Antibody Fv design against a Solirubrobacter carboxymuconolactone decarboxylase family protein

The starting design was an antibody Fv whose heavy chain (HC) and light chain (LC) sat across a largely helical surface of the target, a carboxymuconolactone decarboxylase family protein from Solirubrobacter. All structures and outcomes here were computed, and none was tested experimentally.

Target: MNEQLFERGIEIREKMWGPAGARDKVEAATPFSRPLEDLVTVYCFGETWGREQELSHDIRSMLTIGMLIALGRSHEIRVHVQGALANGVTIEQIREVLLHSAIYCGIPAAVDAFRNAEAVLTELGEL

Starting design: VH: EVQLQQSGTVLARPGTSVKMSCKASGYTFTEYFMHWVKQRPGQGLEWIGSIYLENGQTNYKQKFKGKAKLTAVTSASTAYMEVNSLTNEDSAVYYCTRNDSVAATDYWGQGTLVTVSA VL: DIQMTQTTSSLSASLGDRVTIGCRASQDIRFFLNWYQQKPDGAVRLLIYYASKLASGVPSRFSGSGSGTHFSLTISNLEQEDIGTYFCHQRYTIPSTFGSGTKLEIK

Structure prediction before any mutation:
Amino acid sequence: MNEQLFERGIEIREKMWGPAGARDKVEAATPFSRPLEDLVTVYCFGETWGREQELSHDIRSMLTIGMLIALGRSHEIRVHVQGALANGVTIEQIREVLLHSAIYCGIPAAVDAFRNAEAVLTELGEL
Amino acid sequence: EVQLQQSGTVLARPGTSVKMSCKASGYTFTEYFMHWVKQRPGQGLEWIGSIYLENGQTNYKQKFKGKAKLTAVTSASTAYMEVNSLTNEDSAVYYCTRNDSVAATDYWGQGTLVTVSA
Amino acid sequence: DIQMTQTTSSLSASLGDRVTIGCRASQDIRFFLNWYQQKPDGAVRLLIYYASKLASGVPSRFSGSGSGTHFSLTISNLEQEDIGTYFCHQRYTIPSTFGSGTKLEIK
């Protein structure tokens, strides 16, 4: 496992979700779940999100939300709406991503996405 | 500037409970886990468990489930640990500690000494 | 649980010496190994994280090495302030676990 990529992944996770969503969360992994936490930290965040010169984090956040809507991942939609705000995505941009999803993912998926986005934005005091 | 200030020495009798505190300052209390560690006299350190202070989520080492209870009062920036059914084996110094994020450091309280005797 | 073993319980050395303290994990913990110093008054300080990275404010005479199951802490040019007990700590999985400690005394 690449230590530099691990640290980069922790930095990106901390930016998006704070310390508790970063190092503390990884270190709370059980023996069963730790390999997944390592994979996410190193390869998802360190390697892929670490390519910000090629595609900035705000754009990656919007792309990620779109894919999660298509997969119907309600919890992960809430997680990444929060992360998107931390990456400088505006509430208006989030709404446009959700509206766009109605066309390409279908109305039921978009309704679920709006419900989840509104819930987390309200919880964060942004609406 | 991060400080963890723990409550004072406790002399307790077997079979009773003790509740100790860890007051945090110098950082956003709810953004971090708080960890608790036990050290018996002349012995090593033993992790007890952790609490995520925003929502109260806990993790415990198996031997401490039902023995130790971790709580927090976020408005007071204070974490608590209660140890029940005290025996001589519970005589120890108990530390609270906050994990480092990317800052390359940890923060430890000064410890709370608990002595259990008849 | 992952057991952490420090076979040397105490060590006596002279000022200016180079000392090495070993730590072994019962299974692979990658590089997720910390070293802590506990002063005689009970104060605990992080020295090394990720097996080899120096924590903030720690003198460069401290160094760590190893990965997997075999780790060491080296103190070069030993100073009076280095008196204390040194613990390794795995933070790979819960429950996190400590070694039994190595007490360092200066002759």

Numbering runs sequentially along each chain and follows no antibody scheme. Binder residues are marked HC or LC, and unmarked residues belong to the target.

The LC covered the target's N-terminal stretch, from Met1 to Glu7, with CDR-L1 and CDR-L2, while CDR-L3 followed Glu27, the Ala29 to Pro31 loop and Arg34. The HC lay against Pro19, Ala20 and Asp24, with CDR-H3 also reaching Glu11, Glu14, Arg23 and Glu27. Each round was built on and compared with the template, meaning the best design up to that point.

Round 1. HC Val102 to Asp was combined with LC Ile94 to Leu. The valine had rested against Glu11, and the isoleucine had touched Ala28 and Thr30 while its backbone hydrogen-bonded to that of Ala29. Computed binding went down, and the starting design remained the template. The variant could not be placed reliably, so its contacts were unknown. An aspartate beside Glu11 may have been repelled, but the two substitutions could not be judged separately here.

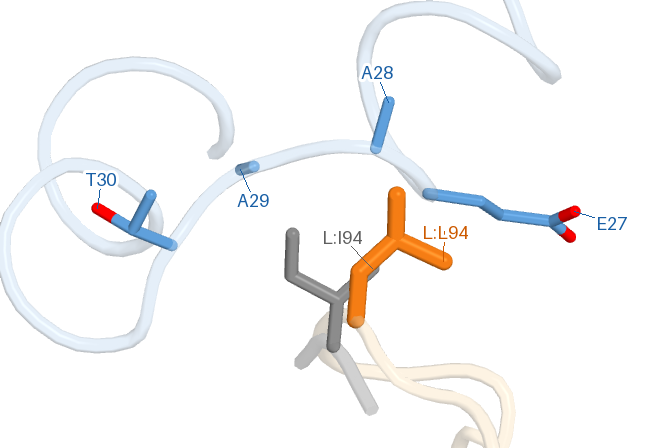
LC Ile94 to Leu beside Glu27, Ala28, Ala29 and Thr30, with the old side chain in gray, the new one in orange and target residues in blue. Each close-up shows one of several predicted models, with close polar atoms joined by dashes; the text follows the consensus of the predictions, so the two can differ.

Round 2. The substitutions were HC Val102 to Asn, LC Phe31 to His and LC Thr93 to Trp. The valine had contacted Glu11, the phenylalanine Met1, Glu3 and Phe6, and the threonine Thr30, Pro31 and Arg34. Computed binding went down sharply, and all three were discarded. No trustworthy pose emerged. Histidine may have been too polar for the patch around Met1 and Phe6, or tryptophan too bulky beside the loop.

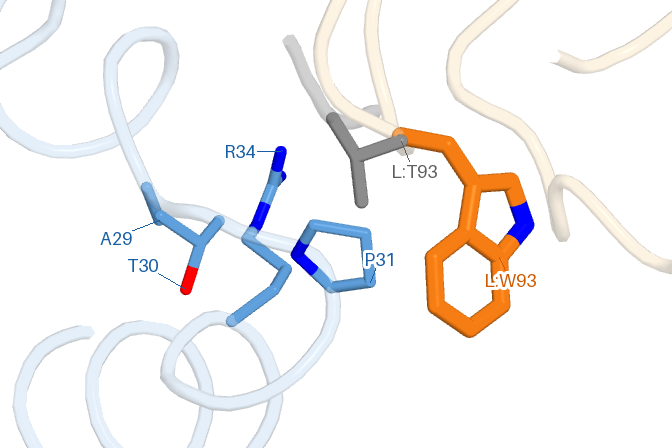
LC Thr93 to Trp, overlaid on the template pose, with Ala29, Thr30, Pro31 and Arg34.

Round 3. LC Phe32 to Tyr was paired with LC Tyr92 to Pro. LC Phe32 had sat among Met1, Phe6 and Arg34, and LC Tyr92 had lain against Arg34 with a backbone hydrogen bond to it. The pair sent computed binding far down and was not kept. The binding mode was left uncertain. Proline restricts the backbone and could have distorted CDR-L3, while the added hydroxyl at LC position 32 may have lacked room.

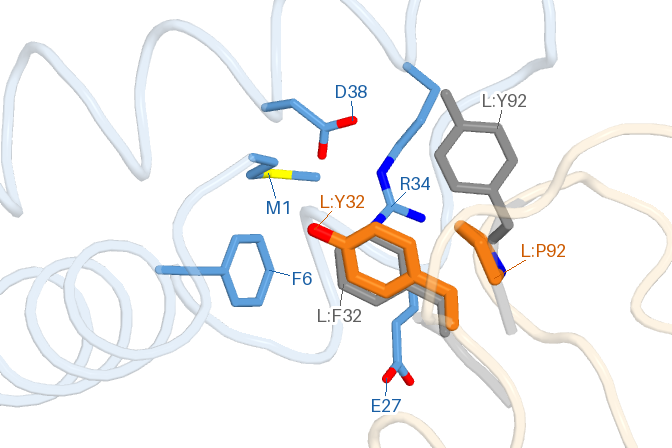
LC Phe32 to Tyr and LC Tyr92 to Pro, overlaid on the template pose, with Met1, Phe6, Glu27, Arg34 and Asp38.

Round 4. HC Ser101 to Lys came with LC Lys53 to Tyr. The serine had hydrogen-bonded to Glu14, and the original lysine had formed a salt bridge with Glu3. Computed binding went down by a wide margin, leaving the template unchanged. There was no dependable structure to inspect. Tyrosine could not have kept the salt bridge, and a long, positive side chain at HC position 101 may have been awkward near Arg23.

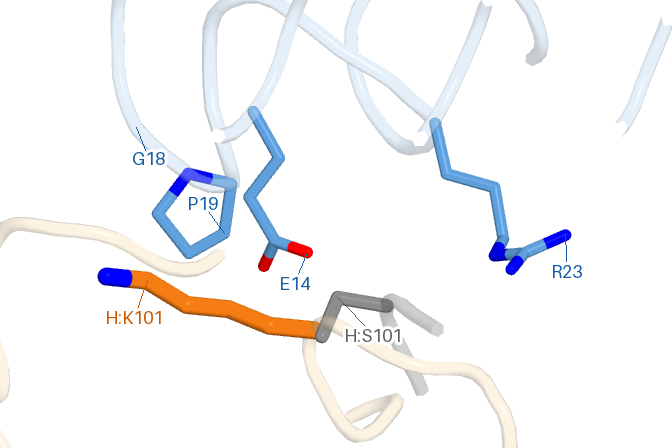
HC Ser101 to Lys, overlaid on the template pose, with Glu14, Gly18, Pro19 and Arg23.

Round 5. This round made HC Glu31 to Asp, HC Ala104 to Lys and LC Phe32 to Ile. HC Glu31 had shared a backbone hydrogen bond with Ala20, HC Ala104 had no lasting contact, and LC Phe32 had touched Met1, Phe6 and Arg34. Computed binding went up, and the variant became the template. HC Asp31 kept the backbone bond, HC Lys104 made no consistent contact, and LC Ile32 touched only Phe6. LC Lys53 gained a salt bridge with Glu7. Hydrogen bonds from HC Asn99 to Glu27 and from the HC Asp100 backbone to Arg23 disappeared, as did LC Tyr50's contact with Glu3. The smaller isoleucine may have eased the fit, or the added lysine may have suited this acidic surface, but neither was tested alone.

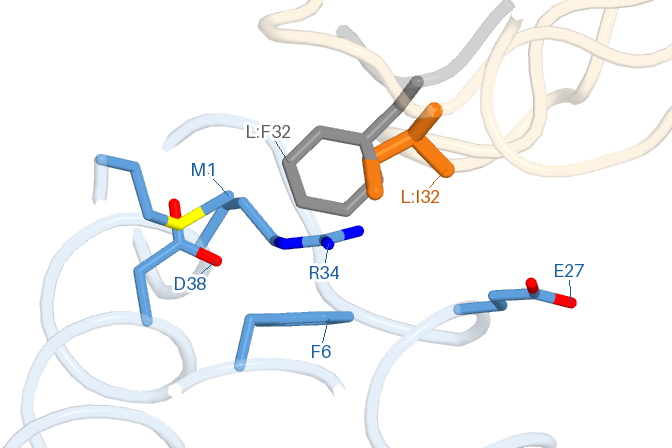
LC Phe32 to Ile with Met1, Phe6, Glu27, Arg34 and Asp38.

Round 6. LC Tyr50 to Ile was made alongside LC Thr93 to Val. The tyrosine had leaned on Phe6 and Glu7, and the threonine on Thr30, Pro31 and Arg34. Computed binding went up, and both substitutions passed into the template. LC Ile50 lay against Glu3 and Glu7, and LC Val93 kept the threonine's neighbors. HC Ser101 switched its hydrogen bond from Glu14 to Arg23, LC Phe31 reached Asn2, and LC Lys53 lost its bridge to Glu7. Valine has threonine's shape with a methyl in place of the hydroxyl, which plausibly suited Pro31, although the gain belonged to the pair.

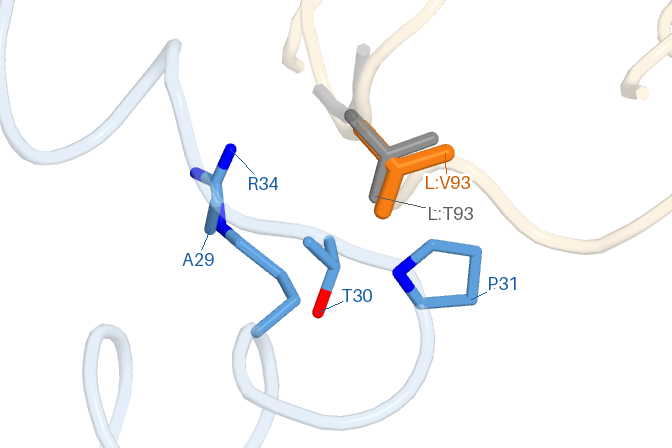
LC Thr93 to Val with Ala29, Thr30, Pro31 and Arg34.

Round 7. LC Ile94 to Leu was tried alone. The isoleucine had contacted Ala28 and Thr30, with a backbone bond to Ala29. Computed binding went down, so isoleucine stayed. Leucine preserved the Ala28 contact and the backbone bond but lost Thr30. Since the two residues are isomers, shape was the likely cause: isoleucine branches closer to the backbone and seemed to fit this loop better.

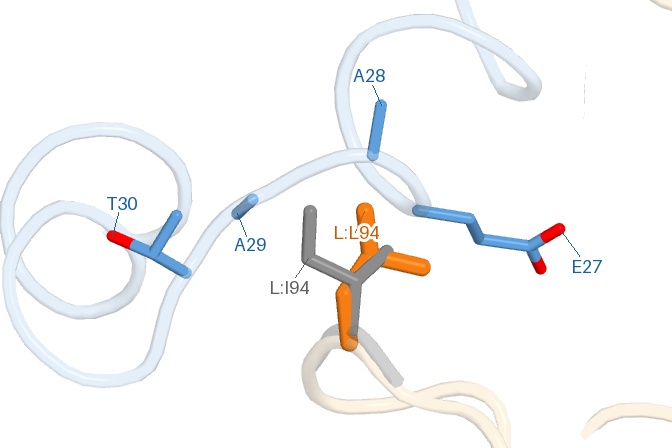
LC Ile94 to Leu with Glu27, Ala28, Ala29 and Thr30.

Round 8. HC Tyr52 to Phe, LC Phe31 to Arg and LC Arg91 to Asn were made together. HC Tyr52 had touched Ala20, and LC Phe31 had covered Met1, Asn2, Glu3 and Phe6. LC Arg91 had a salt bridge with Glu27 and a backbone bond to Arg34. Computed binding went down steeply, and none was retained. The complex was too uncertain to read. Losing the charge pair with Glu27 and replacing a nonpolar ring with arginine were both plausible causes.

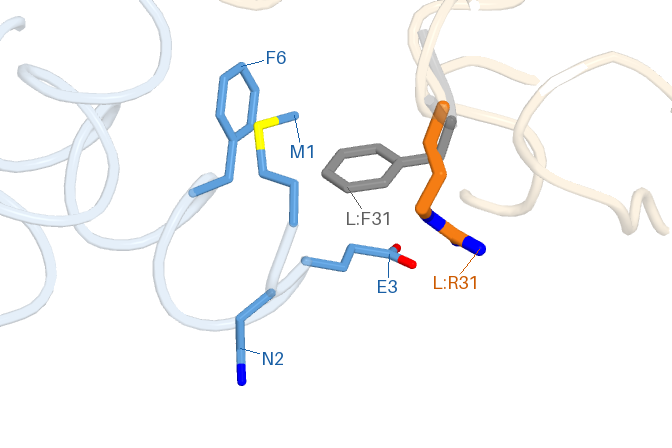
LC Phe31 to Arg, overlaid on the template pose, with Met1, Asn2, Glu3 and Phe6.

Round 9. LC Ile94 to Leu was joined by LC Ser96 to His. The isoleucine had engaged Ala28, Ala29 and Thr30, while the serine had no regular partner. Computed binding held about level, and the template stood. Leucine again lost Thr30, but LC His96 settled against Glu27 and hydrogen-bonded to its backbone. Comparison with round 7 suggested that the histidine made up for the leucine.

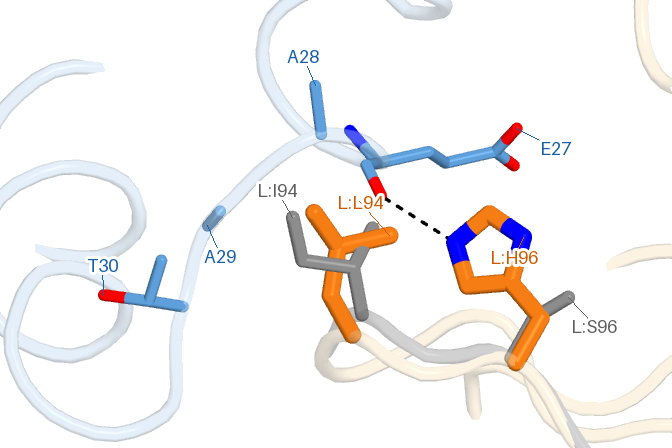
LC Ile94 to Leu and LC Ser96 to His with Glu27, Ala28, Ala29 and Thr30.

Round 10. HC Leu53 to Pro changed a CDR-H2 residue that had no persistent contact with the target. Computed binding was essentially unchanged, and the substitution was not adopted. Proline also stayed clear of the target, and the loop apparently tolerated it.

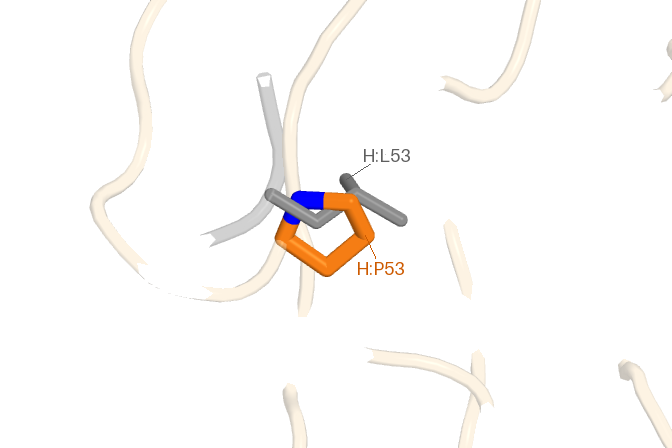
HC Leu53 to Pro, with no target residue near enough to draw.

Round 11. The substitutions were LC Ile50 to Tyr, LC Val93 to Ile and LC Ile94 to Ala. LC Ile50 had touched Glu3 and Glu7, LC Val93 had touched Thr30, Pro31 and Arg34, and LC Ile94 had lain along Ala28 to Thr30. Computed binding went down heavily, and the template was kept. The tyrosine returned to Phe6 and Glu7, and both LC Ile93 and LC Ala94 lost Thr30. Hydrogen bonds from HC Ser101 to Arg23 and from the LC Arg91 backbone to Arg34 also went. HC His35 and HC Asn99 gained bonds to Asp24, and the latter also met Arg23. A looser fit around Thr30 would agree with round 7, but the partial reversal of round 6 may also have contributed.

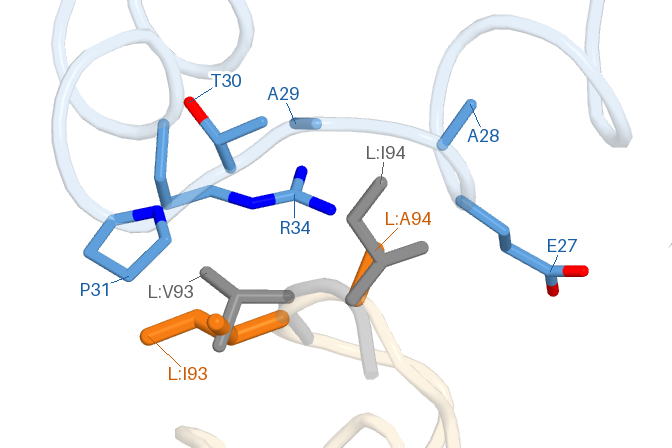
LC Ile94 to Ala and LC Val93 to Ile with Glu27, Ala28, Ala29, Thr30, Pro31 and Arg34.

Round 12. HC Asn99 to Leu accompanied LC Phe31 to Trp. The asparagine had only grazed Arg23 and Asp24, whereas the phenylalanine had covered Met1, Asn2, Glu3 and Phe6. Computed binding went down, and the pair was set aside. HC Leu99 rested on Arg23, and LC Trp31 gave up Asn2 but hydrogen-bonded to Glu7. HC Phe33 reached Lys25, LC Arg91 formed a salt bridge with Asp24, and HC Ser101 traded Arg23 for Glu14. LC Ile32 lost Phe6 and LC Ile50 lost Glu3, suggesting that the larger ring displaced its neighbors, though the leucine could not be excluded.

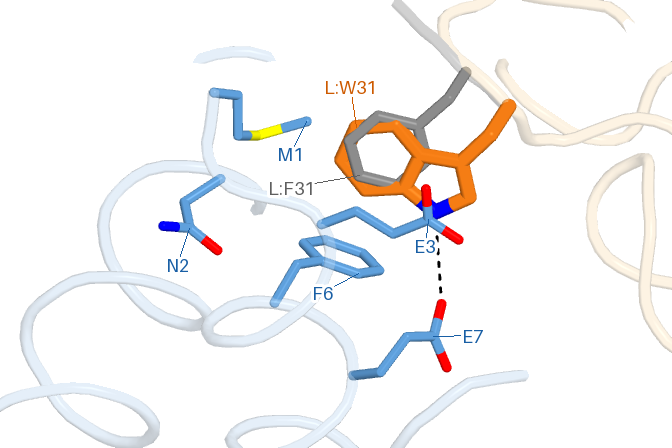
LC Phe31 to Trp with Met1, Asn2, Glu3, Phe6 and Glu7.

Round 13. HC Ser101 to Lys was the only substitution. The serine had hydrogen-bonded to Arg23. With lysine, computed binding went down, so the serine remained. HC Lys101 lay against Glu14 without forming a salt bridge, and the bond to Arg23 was gone. A short hydroxyl probably suited this site of mixed charge better than a long cation, consistent with round 4.

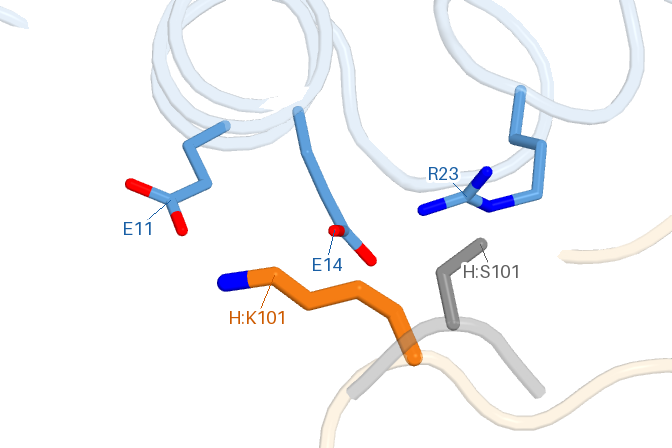
HC Ser101 to Lys with Glu11, Glu14 and Arg23.

Round 14. HC Asn99 to Tyr was combined with LC Tyr92 to Glu. HC Asn99 had brushed Arg23 and Asp24. LC Tyr92 had lain against Arg34, bonded to it through the backbone and hydrogen-bonded to Asp38. Computed binding went far down, and neither was carried forward. No pose could be assigned with confidence. Glutamate removed the ring beside Arg34 and may have been repelled by Asp38, while the new tyrosine may have crowded CDR-H3.

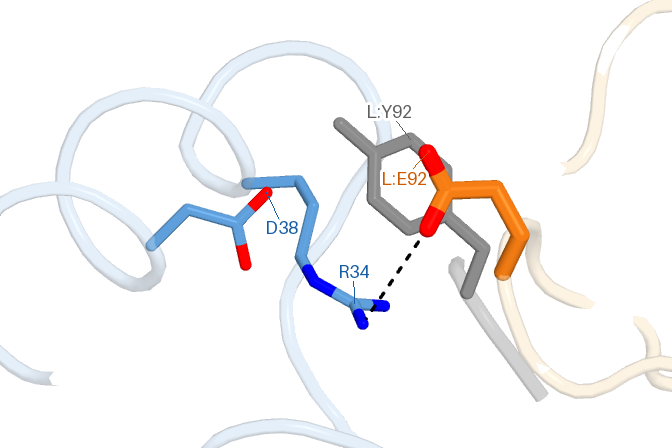
LC Tyr92 to Glu, with Arg34 and Asp38.

Round 15. HC Tyr52 to Ile replaced a ring that had rested on Ala20. Computed binding went up, and this variant became the template. The isoleucine had no lasting target contact, but HC Phe33 reached Lys25 and HC Ser101 bonded to Glu14 as well as Arg23. Removing the ring may have let the HC settle more comfortably. Both new contacts had also appeared in round 12, so they did not fully explain the gain.

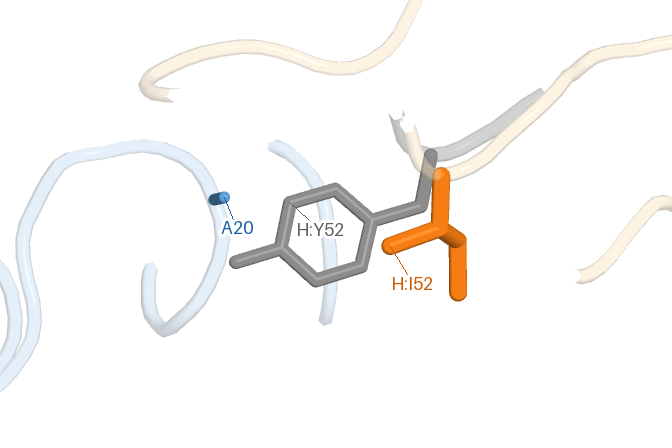
HC Tyr52 to Ile with Ala20.

Round 16. HC Asp106 to Ser altered a CDR-H3 residue with no regular target partner. Computed binding barely moved, and the aspartate was kept. The new serine had no partner either, and HC Ser101 lost its bond to Arg23. That bond alone therefore seemed not to be decisive.

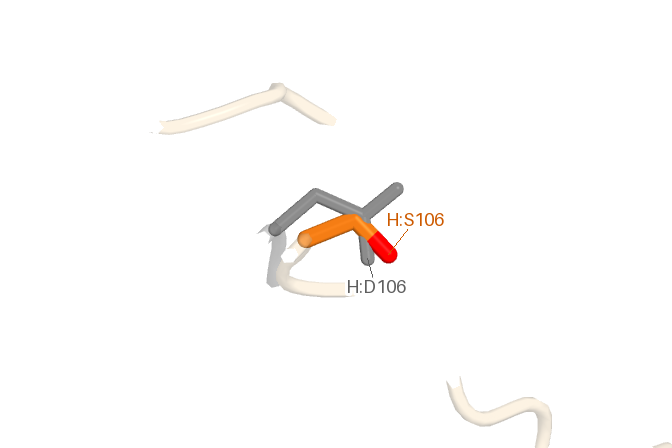
HC Asp106 to Ser, with no target residue within drawing range.

Round 17. HC Thr105 to Lys was paired with LC Ile29 to Val. Neither original residue had consistently touched the target. Computed binding stayed about the same, and the template was unchanged. Both replacements also remained off the interface, which probably explained the lack of effect.

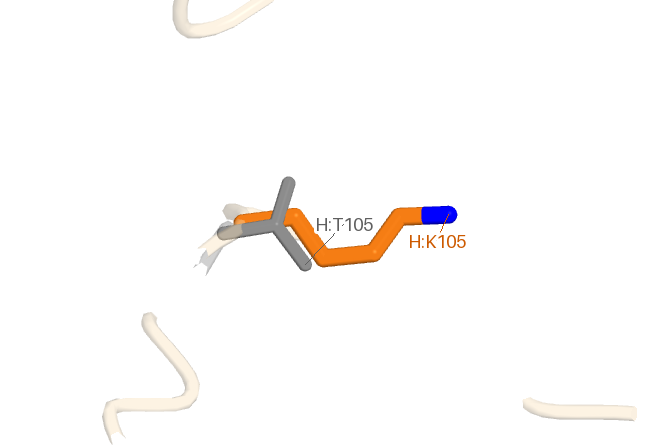
HC Thr105 to Lys, with no target residue close enough to show.

The best design overall came from round 15. It carried HC Glu31 to Asp, HC Tyr52 to Ile, HC Ala104 to Lys, LC Phe32 to Ile, LC Tyr50 to Ile and LC Thr93 to Val. Its computed binding was far above that of the starting design, and its interface was predicted with confidence.

Final design: VH: EVQLQQSGTVLARPGTSVKMSCKASGYTFTDYFMHWVKQRPGQGLEWIGSIILENGQTNYKQKFKGKAKLTAVTSASTAYMEVNSLTNEDSAVYYCTRNDSVAKTDYWGQGTLVTVSA VL: DIQMTQTTSSLSASLGDRVTIGCRASQDIRFILNWYQQKPDGAVRLLIYIASKLASGVPSRFSGSGSGTHFSLTISNLEQEDIGTYFCHQRYVIPSTFGSGTKLEIK

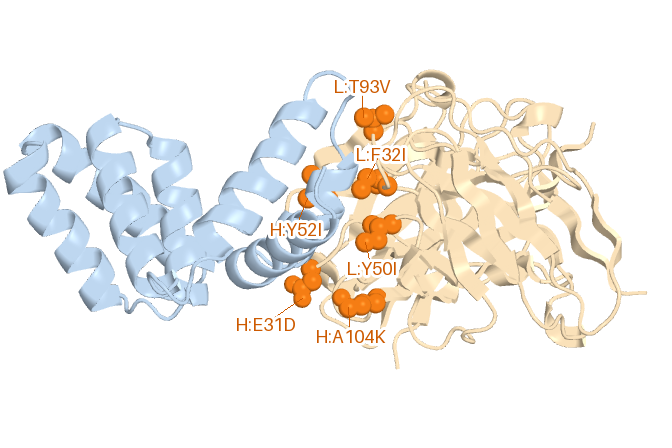
The whole final complex, with the target in pale blue, the binder in pale orange and side chains that differ from the start as orange spheres.

Against this target, the predictions favored a mostly nonpolar cover for the N-terminal stretch: LC Phe31 over Met1 to Phe6, LC Ile32 against Phe6 and LC Ile50 along Glu3 and Glu7, with LC Arg30 also touching Met1. The loop around Thr30 was best served by the β-branched LC Val93 and LC Ile94. Beside them, the favored design kept a positive LC Arg91 for Glu27 and an aromatic hydrogen-bonding LC Tyr92 for Arg34 and Asp38. On the HC, it had a small polar HC Ser101 between Glu14 and Arg23, rings at HC Tyr32 and HC Phe33 against Pro19 to Lys25, and a backbone bond from HC Asp31 to Ala20.

The clearest preferences, each from a single substitution, were isoleucine over tyrosine at HC position 52, serine over lysine at HC position 101 and isoleucine over leucine at LC position 94. The predictions also argued against replacing LC Phe31, LC Arg91 or LC Tyr92, enlarging HC Asn99 or LC Val93, and making HC Val102 polar, although those changes were seen only in combinations.